Nanobody design against a Chitinophagaceae RelE/ParE family toxin

A helix-borne tryptophan is the landmark of this site on a type II toxin-antitoxin system RelE/ParE family toxin from Chitinophagaceae. All structures and binding outcomes here are predictions, with no measured affinities behind them.

Target sequence: MEKEIVWTKQAEADFWDIVTYLKECWPPEVLTRFEKALLVKTQLLQKQPSIGFKSHKHSRFRKTFVTKYYAIIYTVKKEQLVILRVVHVRMK

Starting nanobody: QVQLQESGGGLVQAGGSLRLSCAASGSTFSINVMGWYRQAPGKEREFVAGISSGGRTKYADSVKGRFTISRDNDTVYLQMNSLKPEDTAVYYCAASRLPLSLLVGGFDYWGQGTQVTVSS

Backbone model:
Amino acid sequence: MEKEIVWTKQAEADFWDIVTYLKECWPPEVLTRFEKALLVKTQLLQKQPSIGFKSHKHSRFRKTFVTKYYAIIYTVKKEQLVILRVVHVRMK
Amino acid sequence: QVQLQESGGGLVQAGGSLRLSCAASGSTFSINVMGWYRQAPGKEREFVAGISSGGRTKYADSVKGRFTISRDNDTVYLQMNSLKPEDTAVYYCAASRLPLSLLVGGFDYWGQGTQVTVSS
Repeated sequence: MEKEIVWTKQAEADFWDIVTYLKECWPPEVLTRFEKALLVKTQLLQKQPSIGFKSHKHSRFRKTFVTKYYAIIYTVKKEQLVILRVVHVRMK
Repeated sequence: QVQLQESGGGLVQAGGSLRLSCAASGSTFSINVMGWYRQAPGKEREFVAGISSGGRTKYADSVKGRFTISRDNDTVYLQMNSLKPEDTAVYYCAASRLPLSLLVGGFDYWGQGTQVTVSS
């Protein structure tokens, strides 16, 4: 059963901030990879919403990687999968 | 399910203006991007303008400076000024669940279309 994806205003703002940054600071291929990865991840989340890691700070929130540099923070409701944030992730 | 209904099309002389409206109904909580495409006879459907839930806009180069997209909740508007005969087309409202669609297209829901005719 696929859940309906909903983007919060903050998550949309996060998305556009990332797009702006990648356009200004990186070759176009980097933005293209981010776009493709985000599309694939959101499609996967609709089918398998429990794949993300639970947050220690907020037990209702889950986190999953889009690329090695970016992650989605989201929560799962009865009929919806709510994208709360898109964040930069420091990799070791 | 989301249904989209366009209105405001018609016949106008070159240099004139029209305002299109599109109302969404149904499960509208999932809608992020709304926008407009157009299709002239014998041509492929092309992007005209889009607007995200947060107010980000994108325009086709051919309409920049002449068309303005705006949005009030689940109703999207297209103010079309300085119309040219080349703008003659069926205009389709479209909606997507993803902000990404403003960049790469891929809209989930489509209206029936409204005819805009610009005479010389």

Numbering runs sequentially along each chain, with no antibody scheme. That tryptophan is the target's Trp16, which the nanobody meets with CDR2 and CDR3. Each round makes swaps in the template, the best design so far, and is compared with it.

Round 1. Arg56→Ser in CDR2 comes with Leu98→Ile and Leu100→Lys in CDR3. Arg56 rests on the target's Trp16, Leu98 grazes Ile5, Trp7, Leu39 and Thr42, and Leu100 contacts Phe15, Glu35 and Leu39. Computed binding goes down sharply, with no reliable pose. Burying lysine's charge in a largely hydrophobic patch may be costly, though no swap is isolated.

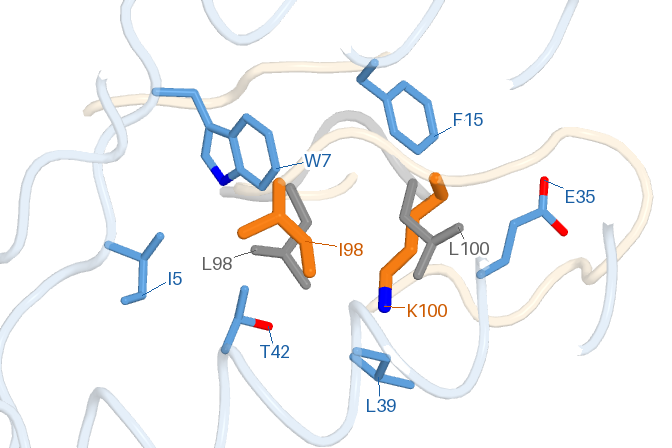
Leu98→Ile and Leu100→Lys with target Trp7, Phe15 and Leu39, showing old side chains in gray, new ones in orange and target residues in blue. Only one of the repeated predictions is pictured each time, with dashes for its possible hydrogen bonds; only those that persist from model to model count as bonds in the text.

Round 2. Leu98→Val shortens the side chain that skims the target's Ile5, Trp7, Leu39 and Thr42. Predicted binding is about the same, so the template stays. Val98 settles against Ile5 and Trp7, and the binder's Pro99 reaches Trp16, without evident gain.

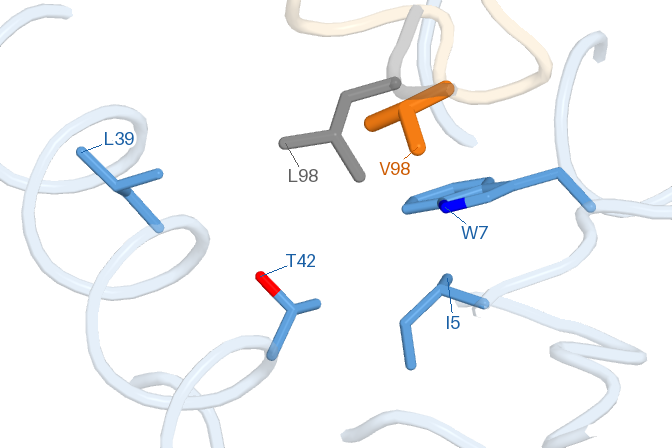
Leu98→Val with target Ile5, Trp7, Leu39 and Thr42.

Round 3. The swaps are Arg56→Tyr, Leu100→Phe and Leu103→Val. Arg56 touches the target's Trp16, Leu100 meets Phe15, Glu35 and Leu39, and Leu103 spans Phe15, Trp16, Val19 and Glu35. The variant is expected to be a much weaker binder and cannot be placed with confidence. Valine may be too short for that span, but either new ring could also contribute.

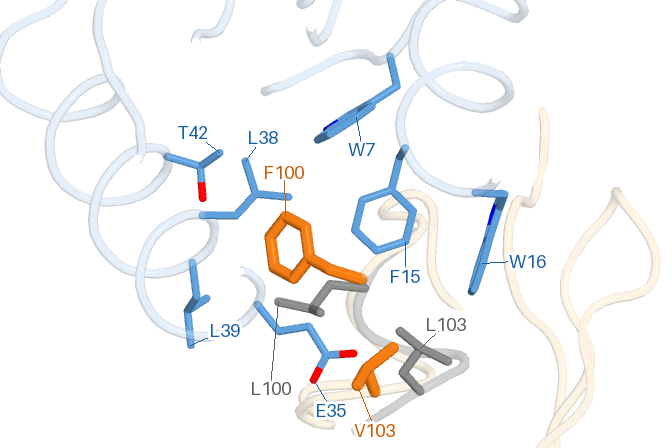
Leu100→Phe and Leu103→Val with target Phe15, Trp16, Glu35 and Leu39.

Round 4. Asn32→Ala in CDR1 replaces a hydrogen-bond partner of the target's Glu12, and Val104→Arg in CDR3 replaces a side chain lying against Glu35. This design is predicted to bind more tightly and becomes the template. Ala32 hardly reaches Glu12, while Arg104 forms a salt bridge with Glu35 and contacts the like-charged Lys36. The binder's Ser52 and Pro99 gain contact with Trp16, and Leu98 with Ile5; Ser30 loses Glu4, and Ser52 its bond to Glu12. The salt bridge plausibly helps, but neither swap is tested alone.

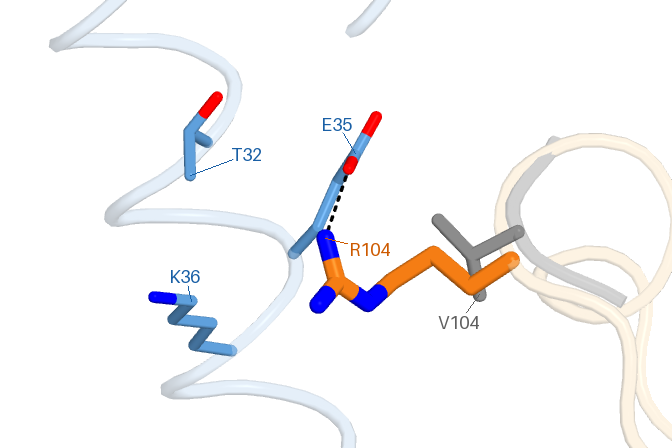
Val104→Arg with target Thr32, Glu35 and Lys36.

Round 5. Ser30→Arg in CDR1 is paired with Leu103→Phe. Ser30 only brushes the target's Glu12, whereas Leu103 sits among Phe15, Trp16, Val19 and Glu35. Predicted binding falls steeply, and no dependable pose emerges. A rigid ring may not fit where leucine does, although the added arginine could be responsible.

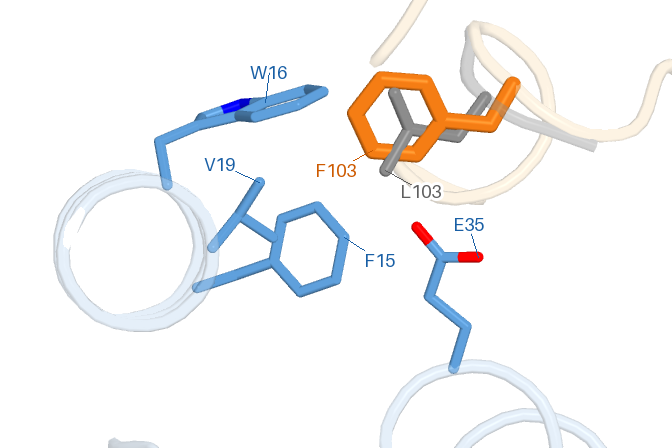
Leu103→Phe with target Phe15, Trp16, Val19 and Glu35.

Round 6. Phe29→Ser removes a CDR1 ring that leans on the target's strand residue Val6. The result is expected to be a weaker binder and is set aside. The pose changes, with Ser29 making a backbone hydrogen bond to the target's Ile5 and also bonding to Gln46. In this template, those polar contacts apparently do not make up for the earlier arrangement.

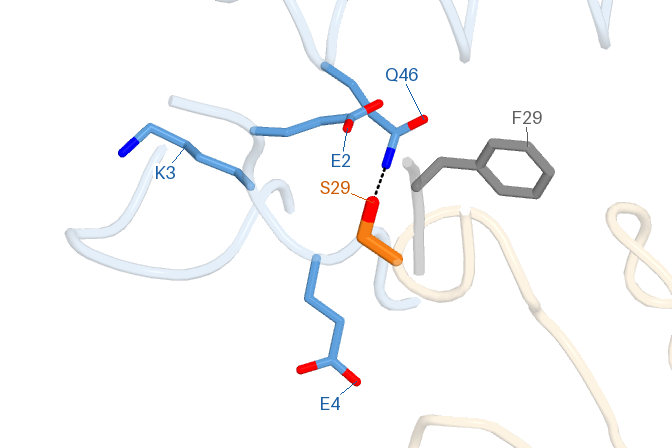
Phe29→Ser with target Glu4 and Gln46, the old binder laid onto the new pose.

Round 7. Leu100→Tyr enlarges the side chain facing the target's Phe15, Glu35 and Leu39. Computed binding goes down, and the template is unchanged. Tyr100 contacts Trp7, Phe15, Leu38 and Leu39 and hydrogen-bonds to Thr42, but the binder's Pro99 loses Trp16 and Arg104 loses Lys36. Here the ring may be accommodated at its neighbors' expense.

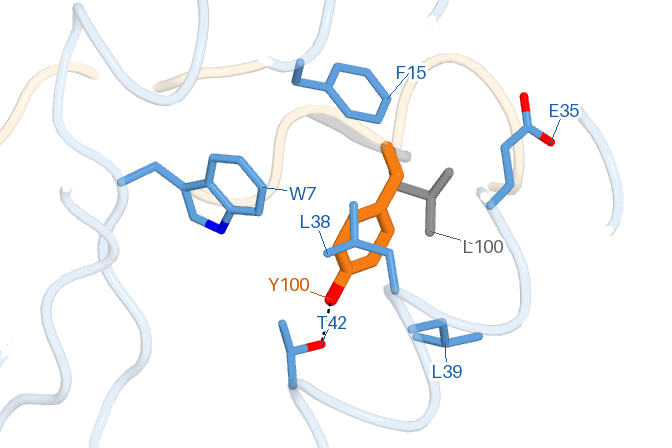
Leu100→Tyr with target Trp7, Phe15, Leu38, Leu39 and Thr42.

Round 8. Ser53→Ala in CDR2 accompanies Pro99→Arg in CDR3. Ser53 hydrogen-bonds to the target's Glu12, and Pro99 nestles against Trp7, Phe15 and Trp16. The pair is predicted to bind far more weakly, leaving the pose uncertain. Losing the hydroxyl or replacing a compact, loop-stiffening ring with a long charged chain could each explain this.

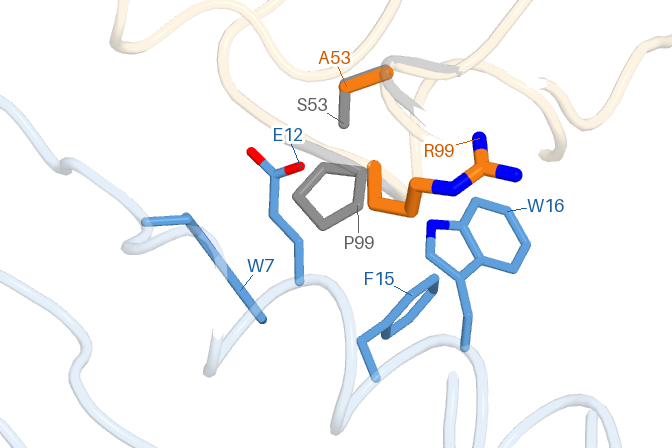
Pro99→Arg and Ser53→Ala laid onto the earlier pose, with target Trp7, Glu12, Phe15 and Trp16.

Round 9. CDR3 takes Leu98→Trp, Leu102→Glu and Arg104→Asn. Leu98 touches the target's Ile5, Leu102 lies on Trp16, and Arg104 pairs with Glu35 beside Lys36. A much weaker binder is expected, with no trustworthy placement. Added bulk, a charge beside the target's tryptophan and a forfeited salt bridge are all possible causes.

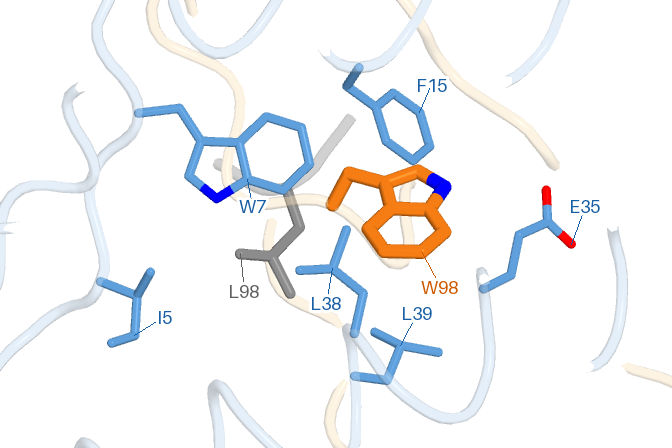
Leu98→Trp with target Ile5, Trp7, Phe15 and Leu39.

Round 10. Arg56→Leu, Leu102→Ser and Leu103→Asn alter residues that all contact the target's Trp16. Arg56 also hydrogen-bonds to Thr20, and Leu103 touches Phe15, Val19 and Glu35. Computed binding drops a long way, and the pose is unresolved. Small polar side chains probably cover this hydrophobic helix face poorly, and leucine cannot supply arginine's hydrogen bond.

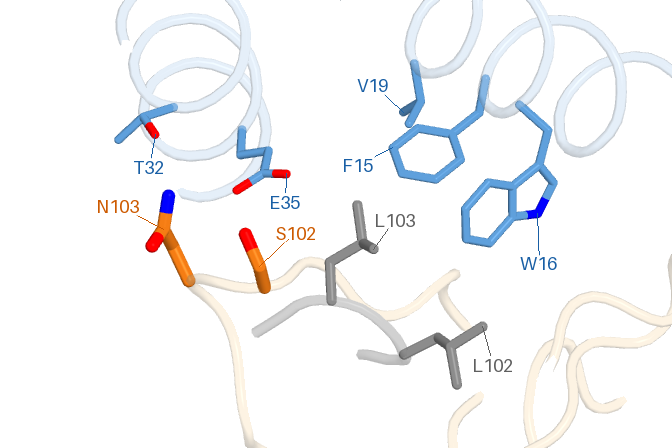
Leu103→Asn and Leu102→Ser laid onto the earlier pose, with target Phe15, Trp16 and Val19.

Round 11. Leu102→Phe alone changes a side chain resting on the target's Trp16. The nanobody is predicted to bind much more weakly and finds no convincing pose. Hydrophobicity seems insufficient at this position, which may require leucine's particular size and shape.

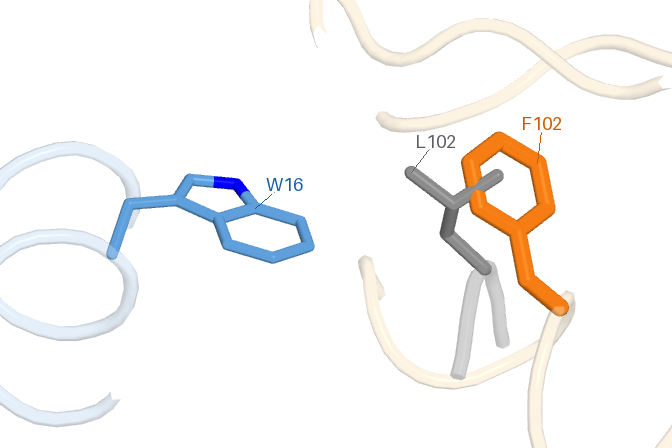
Leu102→Phe laid onto the earlier pose, with target Trp16.

Round 12. Arg97→Lys changes the CDR3 residue that contacts the target's Glu4 and forms a salt bridge with it. Computed binding goes up, making this the new template. Lys97 keeps both interactions, and the binder's Pro99 picks up Glu12. The slimmer side chain may let the loop settle better, but such similar contacts do not clearly explain the gain.

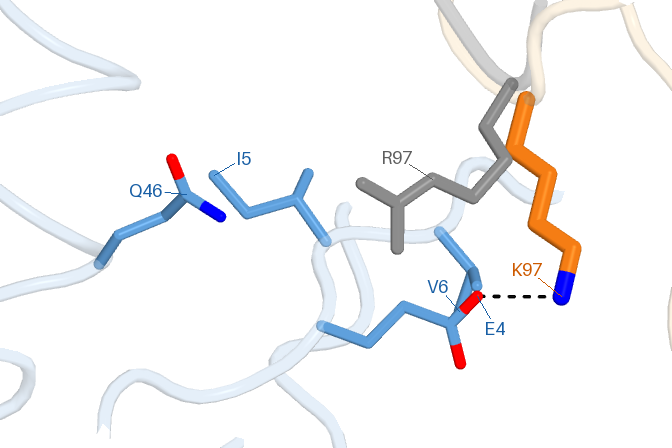
Arg97→Lys with target Glu4, Ile5, Val6 and Gln46.

Round 13. Ser53→Lys and Arg104→Gly replace the hydrogen-bond partner of the target's Glu12 and the salt-bridge partner of Glu35. The variant is expected to be a far weaker binder, and its position is unreliable. Lysine may be too long for serine's place, while glycine gives up the charge pair and may loosen CDR3.

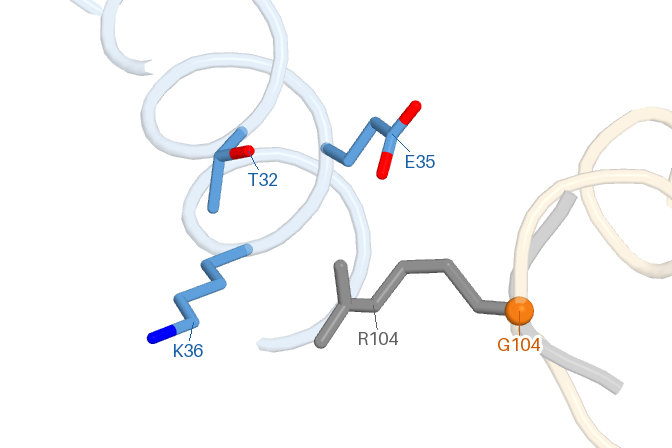
Arg104→Gly laid onto the earlier pose, with target Thr32, Glu35 and Lys36.

Round 14. Phe29→Ser, Leu98→Val and Leu100→Tyr are combined. Phe29 now touches the target's Val6 and Gln80, Leu98 touches Ile5, and Leu100 meets Phe15, Glu35, Leu38 and Leu39. The combination is predicted to bind more tightly and takes over as the template. Ser29 has no lasting target contact, Val98 lies against Ile5 and Trp7, and Tyr100 contacts Trp7, Phe15, Leu38 and Leu39 while hydrogen-bonding to Thr42. This time the binder's Pro99 keeps Trp16. Singly, these swaps are neutral or unfavorable in earlier templates. Valine may make room for tyrosine, but Ser29 and the inherited Lys97 could matter too.

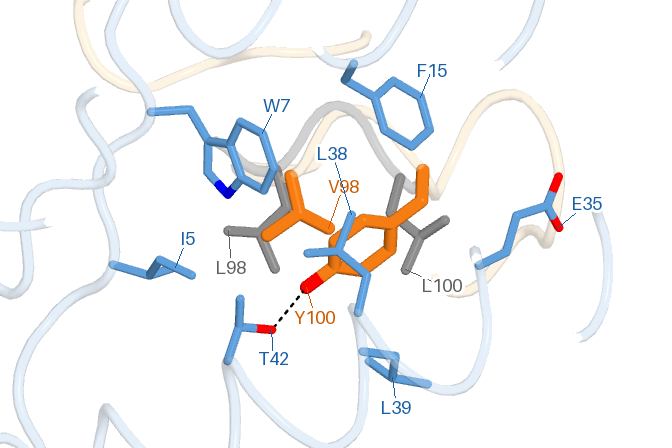
Leu100→Tyr and Leu98→Val with target Ile5, Trp7, Phe15, Leu39 and Thr42.

Round 15. Pro99→Ala and Leu103→Met change residues that share the target's Phe15 and Trp16. Pro99 also touches Trp7, and Leu103 reaches Val19 and Glu35. Computed binding goes down heavily, without a credible pose. Both replacements are nonpolar, so lost shape or loop rigidity is a plausible cause.

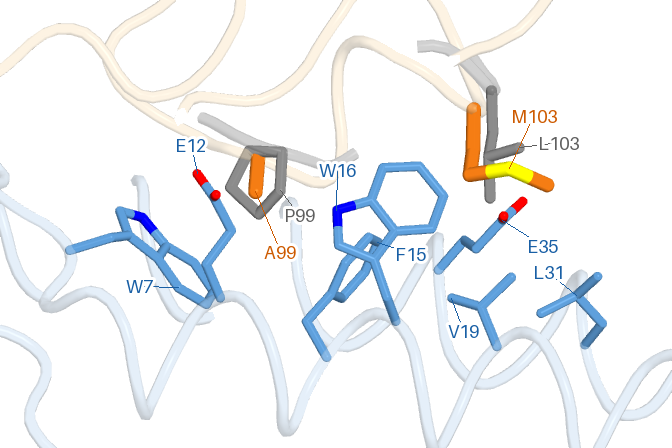
Leu103→Met and Pro99→Ala with target Trp7, Phe15, Trp16 and Val19.

Round 16. Pro99→Tyr comes with Leu102→Ile. Pro99 sits against the target's Trp7, Phe15 and Trp16, and Leu102 against Trp16. Much weaker binding is predicted, and the placement is again doubtful. Tyrosine may crowd the aromatic cluster, or isoleucine's branching may spoil the fit.

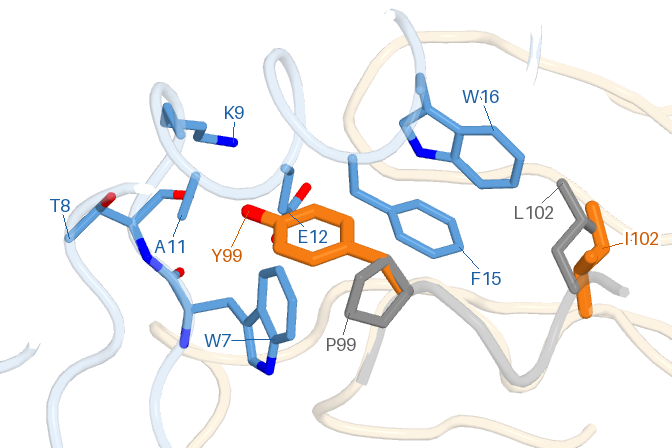
Pro99→Tyr and Leu102→Ile laid onto the earlier pose, with target Trp7, Phe15 and Trp16.

The best design is the round 14 template, carrying Phe29→Ser, Asn32→Ala, Arg97→Lys, Leu98→Val, Leu100→Tyr and Val104→Arg. It is expected to be a much stronger binder than the start, and its modelled interface is confident.

Final nanobody: QVQLQESGGGLVQAGGSLRLSCAASGSTSSIAVMGWYRQAPGKEREFVAGISSGGRTKYADSVKGRFTISRDNDTVYLQMNSLKPEDTAVYYCAASKVPYSLLRGGFDYWGQGTQVTVSS

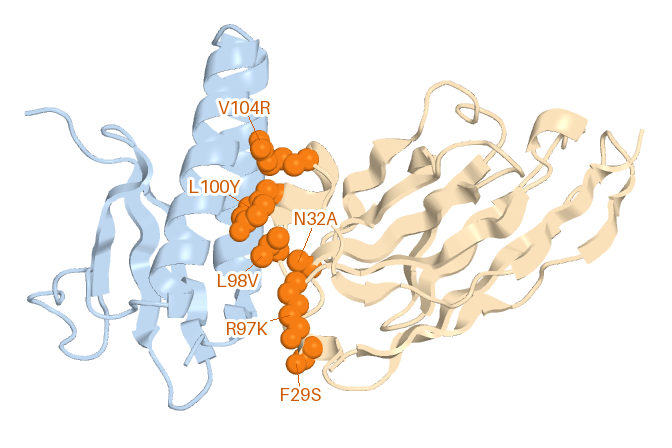
The final complex, with the target pale blue, the binder pale orange and side chains that differ from the start as orange spheres.

The predictions favor a closely fitted, nonpolar CDR3 over the target's Trp7, Phe15, Trp16 and Val19, supplied by the binder's Pro99, Leu102 and Leu103. Every variant changing one of these fares far worse, although only Leu102 is tested alone. Binder Tyr100 reaches the target's Leu38, Leu39 and Thr42, but is favored only alongside Ser29, Lys97 and the compact Val98, which covers the target's Ile5 and Trp7.

Around this core, the predictions favor positive partners for the target's acids: binder Lys97 for Glu4 and Arg104 for Glu35. In CDR2, the favored design keeps Ser53 bonded to the target's Glu12, Ser52 against Trp16, and Arg56 on Trp16 with a hydrogen bond to Thr20. The models argue against charged or small polar side chains in the core, and against assuming that one hydrophobic residue can stand in for another around the target's Trp16.